Designing a minibinder against YtxJ

The target is the bacillithiol system redox-active protein YtxJ from Cytophagales, or possibly one domain of it.

Target sequence: MFKNLFGSGSEKKSTKSIPWETLQTAAQFGELISSSQKQPVLIFKHSTRCAVSVSVLARLEQSWEAEEMKGIKPYFLDLIRFREVSDLVAEKLKILHESPQVILVLNGEAFYEDSHYGILYEEIKAALANA

Starting binder sequence: QPLLEQYSSLFGKNPNTPFTLEDAERLFNYIQTEEGFRDMVAVFKEAKGNPELRAQKLKELLEKIKAQ

Here is the predicted structure of the unmutated complex.
Amino acid sequence: MFKNLFGSGSEKKSTKSIPWETLQTAAQFGELISSSQKQPVLIFKHSTRCAVSVSVLARLEQSWEAEEMKGIKPYFLDLIRFREVSDLVAEKLKILHESPQVILVLNGEAFYEDSHYGILYEEIKAALANA
Amino acid sequence: QPLLEQYSSLFGKNPNTPFTLEDAERLFNYIQTEEGFRDMVAVFKEAKGNPELRAQKLKELLEKIKAQ
Repeated sequence: MFKNLFGSGSEKKSTKSIPWETLQTAAQFGELISSSQKQPVLIFKHSTRCAVSVSVLARLEQSWEAEEMKGIKPYFLDLIRFREVSDLVAEKLKILHESPQVILVLNGEAFYEDSHYGILYEEIKAALANA
Repeated sequence: QPLLEQYSSLFGKNPNTPFTLEDAERLFNYIQTEEGFRDMVAVFKEAKGNPELRAQKLKELLEKIKAQ
């Protein structure tokens, strides 16, 4: 299923991918915090050096139901490339760094975190329901 | 080695009980099975927020795998 923006649908969309925003700068982290005042934000920290991180991400993407997650903003952080931003996230949200890691943020505060094989779609969904 | 690095960080750096590349390969191969994945998920759920308990449970799981 592809959508064409008067051209190729390959430019913007996959019908089964998570609609990631990128998190690469301190300014973007500031925007993330502001957005969290309006809706929950998900941060996924990914390590490109780690086959386990790739597997966990793939399982999360396979489980993702777009309709269920319409109300959240998902951010993707390549922690190898953007280590300073990863450090900032850990410092400001007071979450010990793990790789891979998911963090849910609302009103500028982390309210859920998990890492490695604890990263599961159903656990994220349950955490959002209890927020 | 990415597998060794990822898994060894979960066991901590202990020179008396080193985590090897062979250990990492055993865990990686096991988690490709449905049972192995469920066992790893259980470790992380049961030891959430407790890295020392996680390391202990991972050692137990590795011993289970070696006994098979």

Every structure and binding outcome here was predicted by computation, and none was measured.

The first mutant changed isoleucine 31 to glycine in the binder's second helix, where Ile31 had rested against the target's Tyr117. With glycine in place, predicted binding was far stronger than for the starting design. Gly31 only grazed the target's Arg59 and Tyr117, while the binder's Gln6 gained a backbone hydrogen bond with the target's Ala51, and Ser9 gained one to the target's His116. Removing the side chain probably let the binder settle more closely. This became the best design so far.

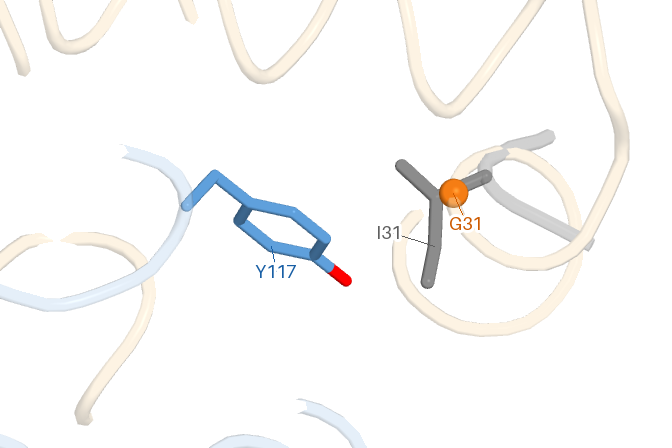
Isoleucine 31 to glycine beside the target's Tyr117, with the old side chain in gray, the new residue in orange and the target in blue. The close-ups each come from a single predicted structure, whose polar contacts are dashed; the description keeps to bonds found in a majority of the models.

The next mutant changed valine 41 to alanine and phenylalanine 44 to lysine in the binder's third helix. Val41 had touched the target's Leu120, and Phe44 its His116 and Tyr117. The binder was now predicted to bind far less readily than the best design so far. Ala41 touched Tyr117 instead, and Lys44 formed a salt bridge with the target's Asp114. The charge pair apparently could not repay the lost packing.

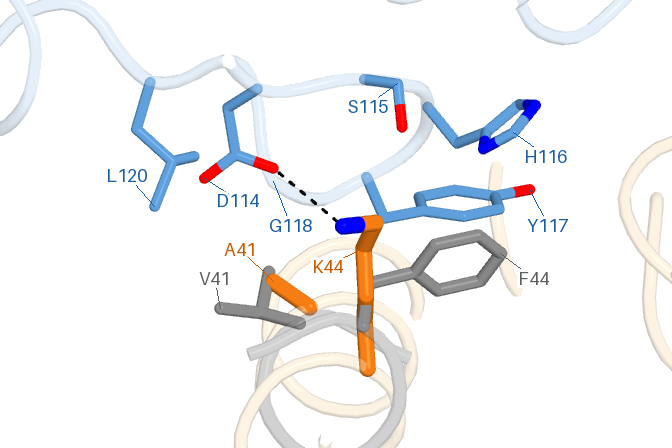
Valine 41 to alanine and phenylalanine 44 to lysine near the target's Asp114, His116, Tyr117 and Leu120.

Phenylalanine 44 to leucine, made alone, replaced the binder's ring beside the target's His116 and Tyr117. The predicted consequence was weakened binding. Leu44 kept Tyr117 but lost His116, and the binder shifted on the target. A greasy side chain alone seemed insufficient here, and shape probably mattered too.

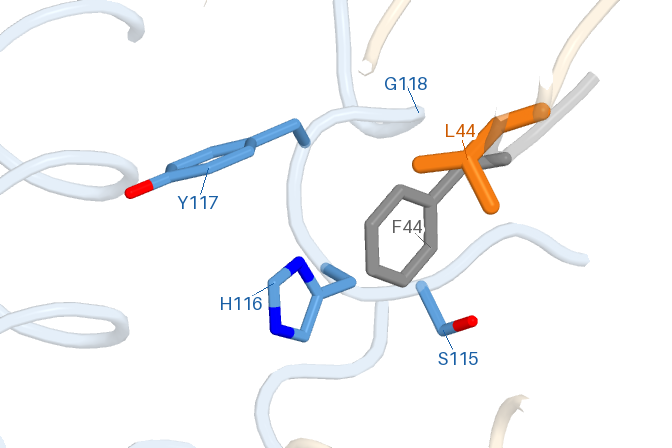
Phenylalanine 44 to leucine near the target's His116 and Tyr117.

Lysine 13 to leucine was paired with phenylalanine 44 to tyrosine. Lys13, in a binder loop, had no lasting target contact, while Phe44 lay against the target's His116 and Tyr117. Put simply, this mutant was expected to stick less tightly. Leu13 also made no stable contact, and Tyr44 kept both partners, but the binder's Gln6 lost the target's Ala51. The added hydroxyl may have fitted poorly, though the loop mutation could also be responsible.

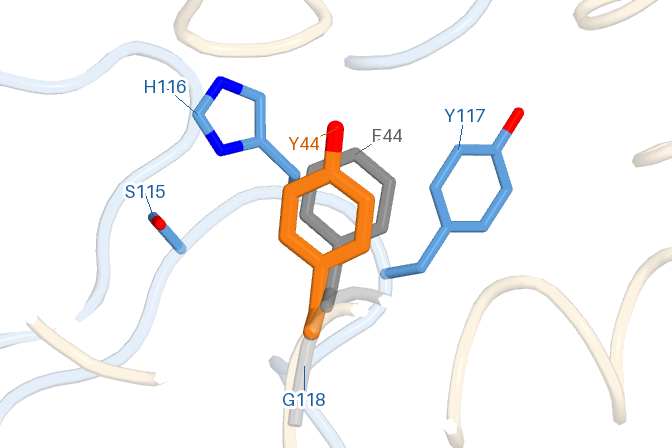
Phenylalanine 44 to tyrosine near the target's His116 and Tyr117.

Phenylalanine 44 to isoleucine came with lysine 48 to methionine. Phe44 had touched the target's His116 and Tyr117, and Lys48, in the loop after the binder's third helix, had a salt bridge to the target's Asp114 and a hydrogen bond to its Glu113 backbone. With both mutations, computed binding was far weaker than for the best design so far. The binder could not be placed reliably, perhaps because it had lost a ring and a charge together.

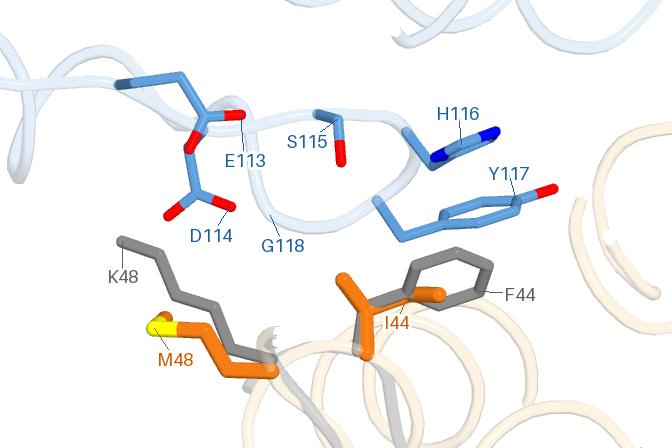
Phenylalanine 44 to isoleucine and lysine 48 to methionine, laid onto the earlier pose near the target's Glu113, Asp114, His116 and Tyr117.

Another mutant changed valine 41 to threonine and phenylalanine 44 to alanine, residues that had met the target's Leu120 and its His116 and Tyr117, respectively. The binder was modelled as binding less readily. Thr41 still reached Leu120, but Ala44 touched only Tyr117. Less hydrophobic surface at either position could explain the decline.

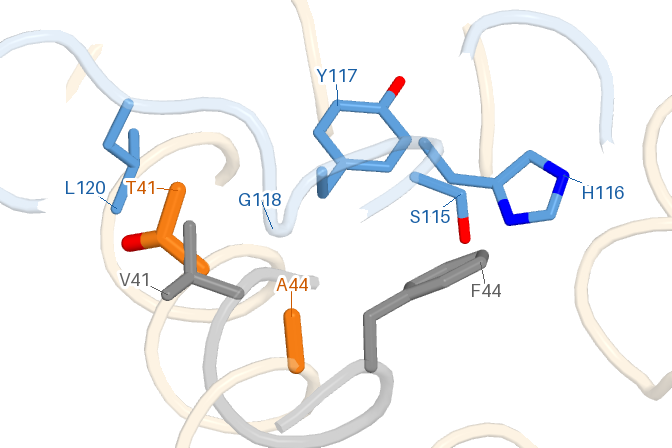
Valine 41 to threonine and phenylalanine 44 to alanine near the target's His116, Tyr117 and Leu120.

Lysine 48 to glutamine altered only the binder residue that had bonded to the target's Asp114 and Glu113 backbone. The computed consequence was greatly weakened binding. Gln48 held no lasting contact, and the binder's Gln6 and Ser9 lost their backbone hydrogen bonds. Glutamine can donate hydrogen bonds but, like methionine, has no charge, so the positive charge was probably what this acidic patch needed.

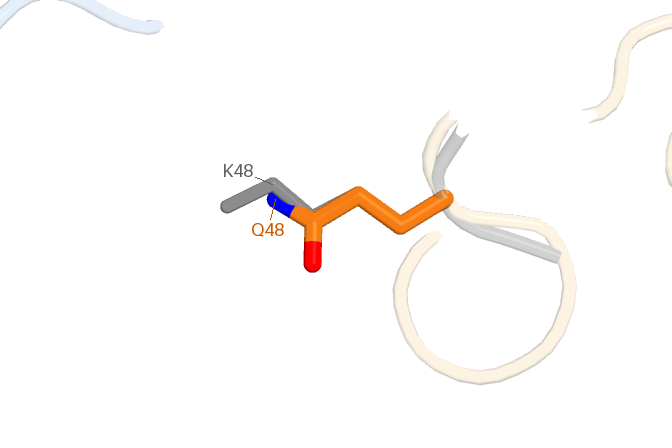
Lysine 48 to glutamine, with the old binder laid onto the new pose and no target residue close enough to draw.

Glycine 31 to tryptophan was combined with arginine 54 to asparagine. Gly31 had just brushed the target's Arg59 and Tyr117, and Arg54, in the binder's fourth helix, its Glu98 and His116. In short, the mutant was predicted to stick far less tightly. No dependable binding arrangement emerged. Tryptophan plausibly crowded the space that glycine had freed, although the loss of arginine may have contributed.

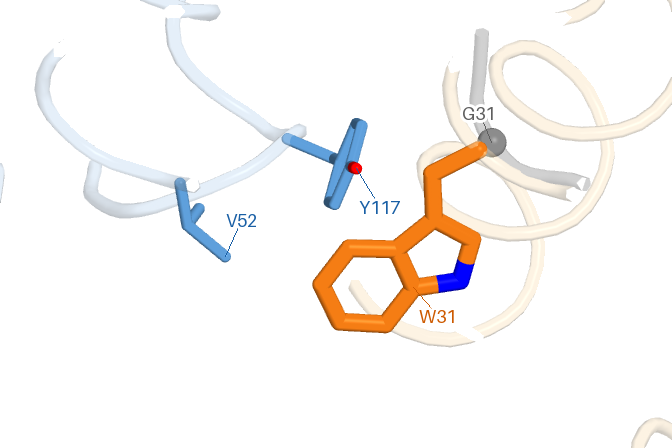
Glycine 31 to tryptophan, laid onto the earlier pose near the target's Val52 and Tyr117.

Glutamine 32 to asparagine accompanied phenylalanine 44 to methionine. Gln32, in the binder's second helix, had hydrogen bonded to the target's Ser55, and Phe44 had covered its His116 and Tyr117. With these in place, predicted binding was weaker than for the best design so far. The shorter Asn32 hardly reached Ser55, while Met44 kept both partners and added the target's Gly118. The lost hydrogen bond or methionine's greater flexibility may have been the cost.

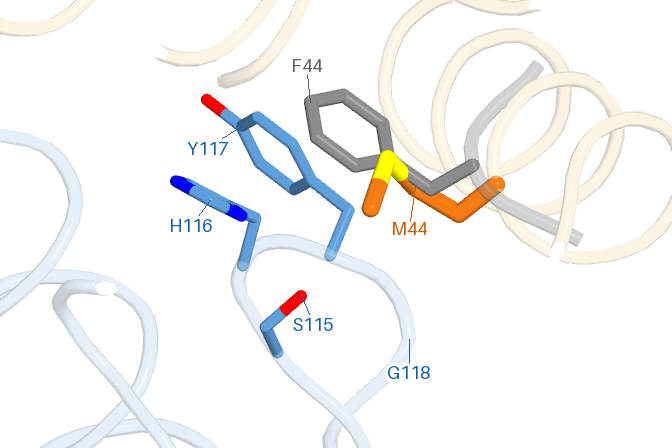
Phenylalanine 44 to methionine near the target's His116, Tyr117 and Gly118.

Valine 41 to tyrosine and lysine 45 to serine followed. Val41 had touched the target's Leu120, and Lys45, a helical turn away, had formed a salt bridge with its Glu123. The binder was now expected to bind less readily. Tyr41 spread across the target's Gly118, Leu120 and Glu123 and hydrogen bonded to the last, while Ser45 made no lasting contact. A neutral hydrogen bond may have been a poor substitute for the charge pair.

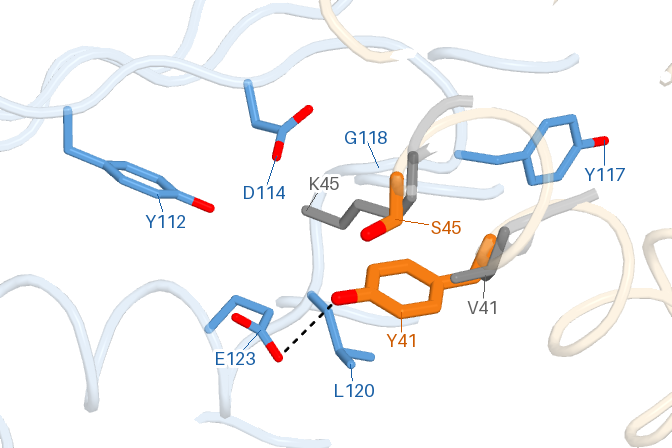
Valine 41 to tyrosine and lysine 45 to serine near the target's Gly118, Leu120 and Glu123.

Serine 9 to valine was tried with phenylalanine 44 to methionine. Ser9, in the binder's first helix, had a backbone hydrogen bond to the target's His116, and Phe44 had contacted His116 and Tyr117. The modelled consequence was weakened binding. Val9 lost its hold, and Met44 again touched the target's His116, Tyr117 and Gly118. Both methionine mutants had declined, which cast suspicion on that residue without isolating it.

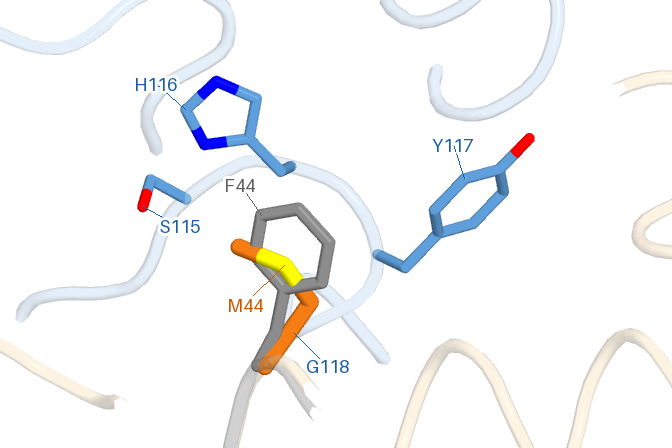
Phenylalanine 44 to methionine in this mutant, near the target's His116, Tyr117 and Gly118.

Tyrosine 7 to isoleucine came with valine 41 to aspartate. The binder's Tyr7 had leaned on the target's Ala51, and Val41 on its Leu120. Put simply, the pair was predicted to make the binder stick far less tightly. Its position on the target was left uncertain. A negative charge beside greasy Leu120 and near acidic Glu123 was a likely liability, though the mutation at position 7 could share the blame.

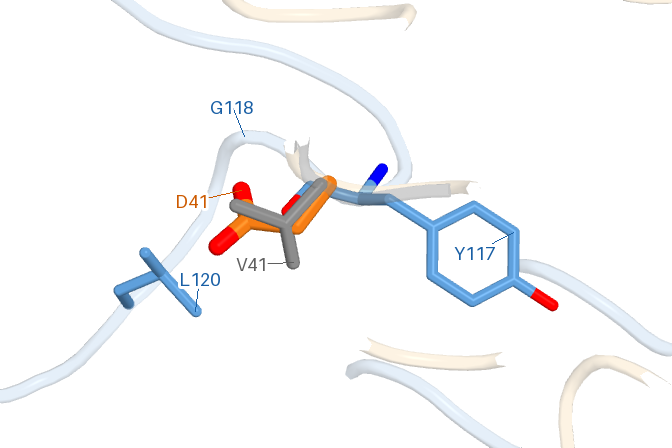
Valine 41 to aspartate, laid onto the earlier pose near the target's Tyr117, Gly118 and Leu120.

Phenylalanine 37 to glutamate replaced a ring in the binder's third helix that had spanned the target's Arg59, Tyr117 and Leu120. With glutamate in place, computed binding was weaker than for the best design so far. Glu37 formed a salt bridge with Arg59 but left the other two, and the binder shifted. Covering this patch apparently mattered more than matching the arginine's charge.

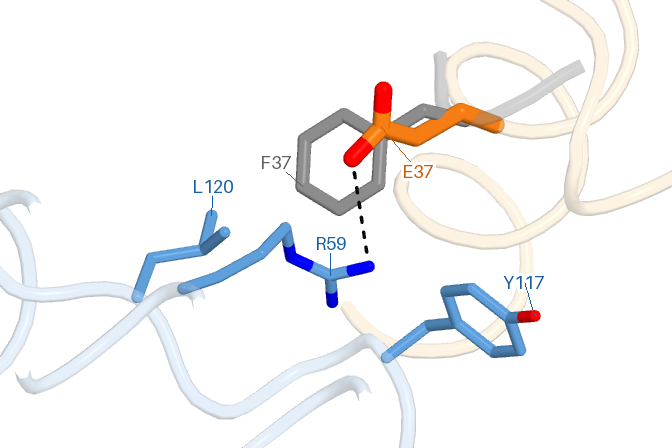
Phenylalanine 37 to glutamate near the target's Arg59, Tyr117 and Leu120.

Serine 9 to glycine was paired with valine 41 to leucine. Ser9 had made a backbone hydrogen bond to the target's His116, and Val41 had touched its Leu120. The binder was now predicted to bind far less readily. Both contacts survived, although the binder's Leu10 lost the target's Tyr117 and Gln6 stopped packing against its Ala51. These small differences did not explain so large a drop.

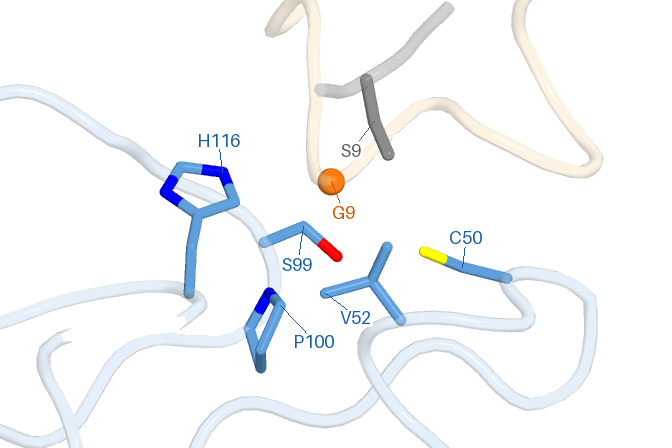
Serine 9 to glycine near the target's Val52, Ser99 and His116.

Leucine 10 to valine and phenylalanine 37 to alanine shortened two binder side chains. Leu10 had contacted the target's Val52 and Tyr117, and Phe37 its Arg59, Tyr117 and Leu120. The expected consequence was weakened binding. Val10 touched the target's His116 instead, and Ala37 had no stable partner. The smaller residues probably left hydrophobic surface uncovered.

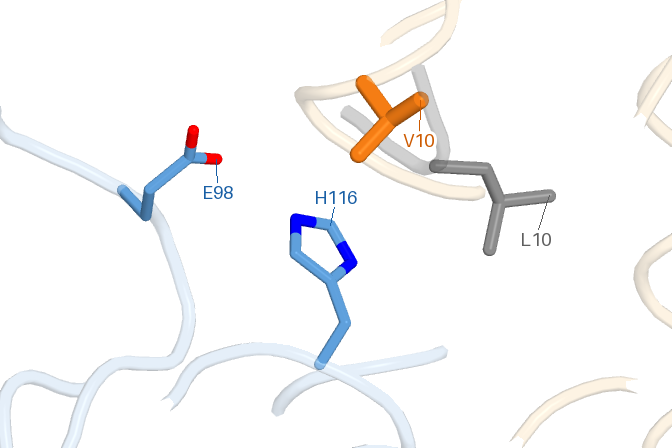
Leucine 10 to valine, with the old binder laid onto the new pose near the target's Glu98 and His116.

Leucine 3 to serine, in the binder's first helix, came with alanine 42 to valine, in its third. Neither old residue had any lasting target contact. In short, this mutant was predicted to stick more tightly. The new residues also stayed clear, while the binder's Lys48 gained a salt bridge with the target's Glu113 and Ser9 lost its bond to the target's His116. Any benefit was presumably indirect. Both mutations joined Gly31 in the best design so far.

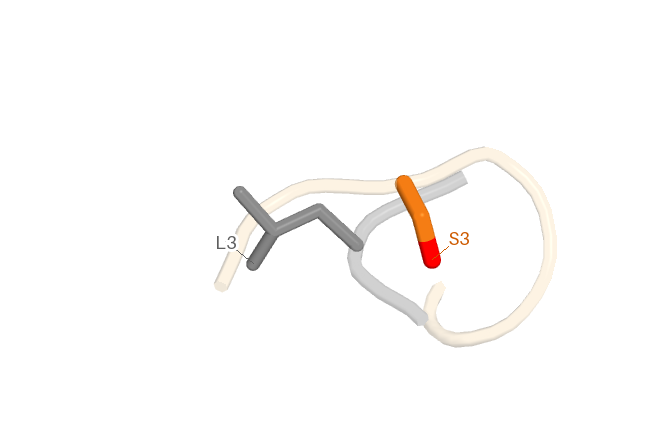
Leucine 3 to serine, with no target residue close enough to draw.

Glycine 31 to lysine was then combined with lysine 45 to histidine. Gly31 had skimmed the target's Arg59 and Tyr117, while Lys45 now had salt bridges to the target's Asp114 and Glu123 and a hydrogen bond to its Gly118 backbone. With these mutations, predicted binding was far weaker than for the best design so far. No trustworthy placement was found. Lys31 may have brought bulk and repulsion near Arg59, and mostly neutral histidine would pair poorly with the acids.

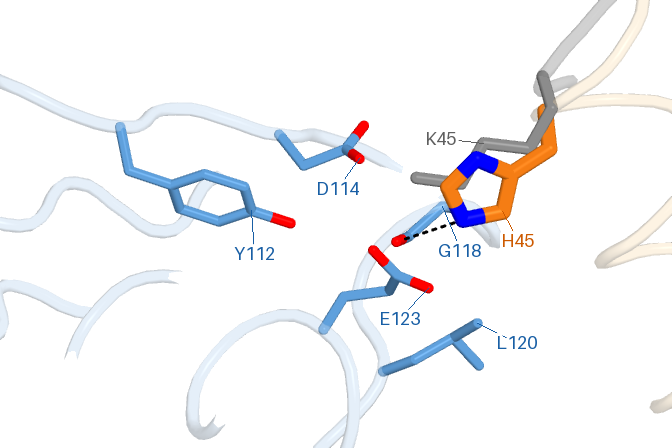
Lysine 45 to histidine near the target's Asp114, Gly118 and Glu123.

Glutamate 5 to aspartate and glutamine 6 to leucine altered the binder's first helix. Glu5 had a salt bridge to the target's Arg49, and Gln6 a backbone hydrogen bond with its Ala51. The binder was now predicted to bind more readily. Asp5 kept the bridge and nestled against the target's Arg49 and Cys50, while Leu6 lost the hydrogen bond and only brushed the target's Cys50 and Val52. The binder's Ser9 regained its bond to the target's His116. The helix may have seated better, though neither mutation could be credited alone. Both were kept.

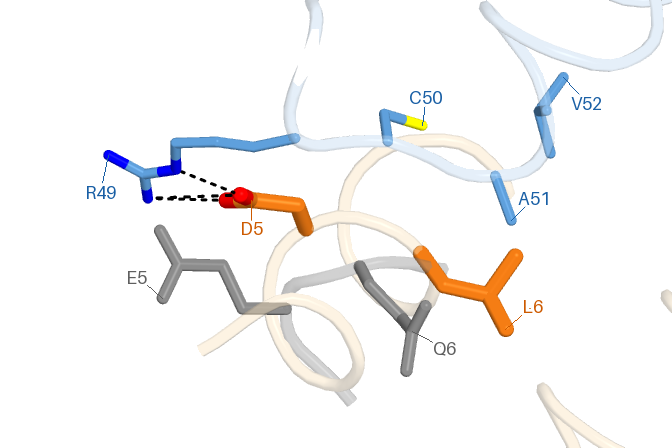
Glutamate 5 to aspartate and glutamine 6 to leucine near the target's Arg49, Cys50, Ala51 and Val52.

That mutant was the best overall, carrying Ser3, Asp5, Leu6, Gly31 and Val42. Its interface was modelled with confidence, and its predicted binding was far stronger than the starting design's.

Final binder sequence: QPSLDLYSSLFGKNPNTPFTLEDAERLFNYGQTEEGFRDMVVVFKEAKGNPELRAQKLKELLEKIKAQ

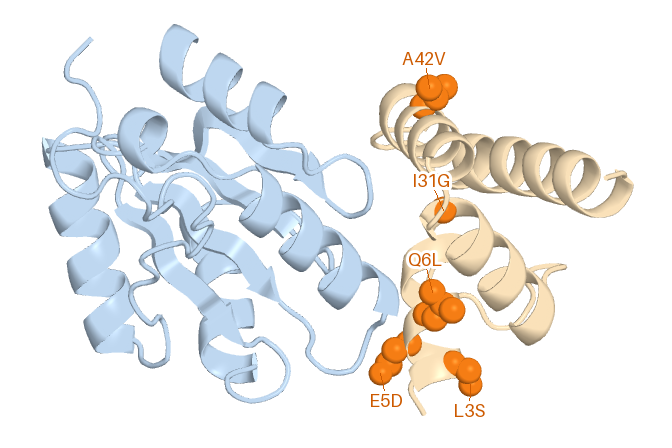
The final complex, with the target pale blue, the binder pale orange and side chains that differ from the start as orange spheres.

The predictions favor a hydrophobic binder face over the target's His116, Tyr117 and Leu120, built from Phe37, Met40, Val41 and Phe44. Phenylalanine outperformed every replacement tried at 37 and 44. Valine is the safest choice at 41, although it was never varied alone. Glycine is favored at 31, apparently to leave room beside Tyr117.

Around that core, the predictions favor the binder's Lys45 and, most clearly, Lys48 facing the target's acidic Asp114 and Glu123 region, and an acidic residue at 5 facing its Arg49. The binder's Leu10 and Phe28 cover the target's Val52, while Ser9 and Gln32 hydrogen bond to its His116 and Ser55, respectively. The changes to avoid are bulk at 31, neutral residues at 45 or 48, and charges in the hydrophobic face, even when they offer a new salt bridge.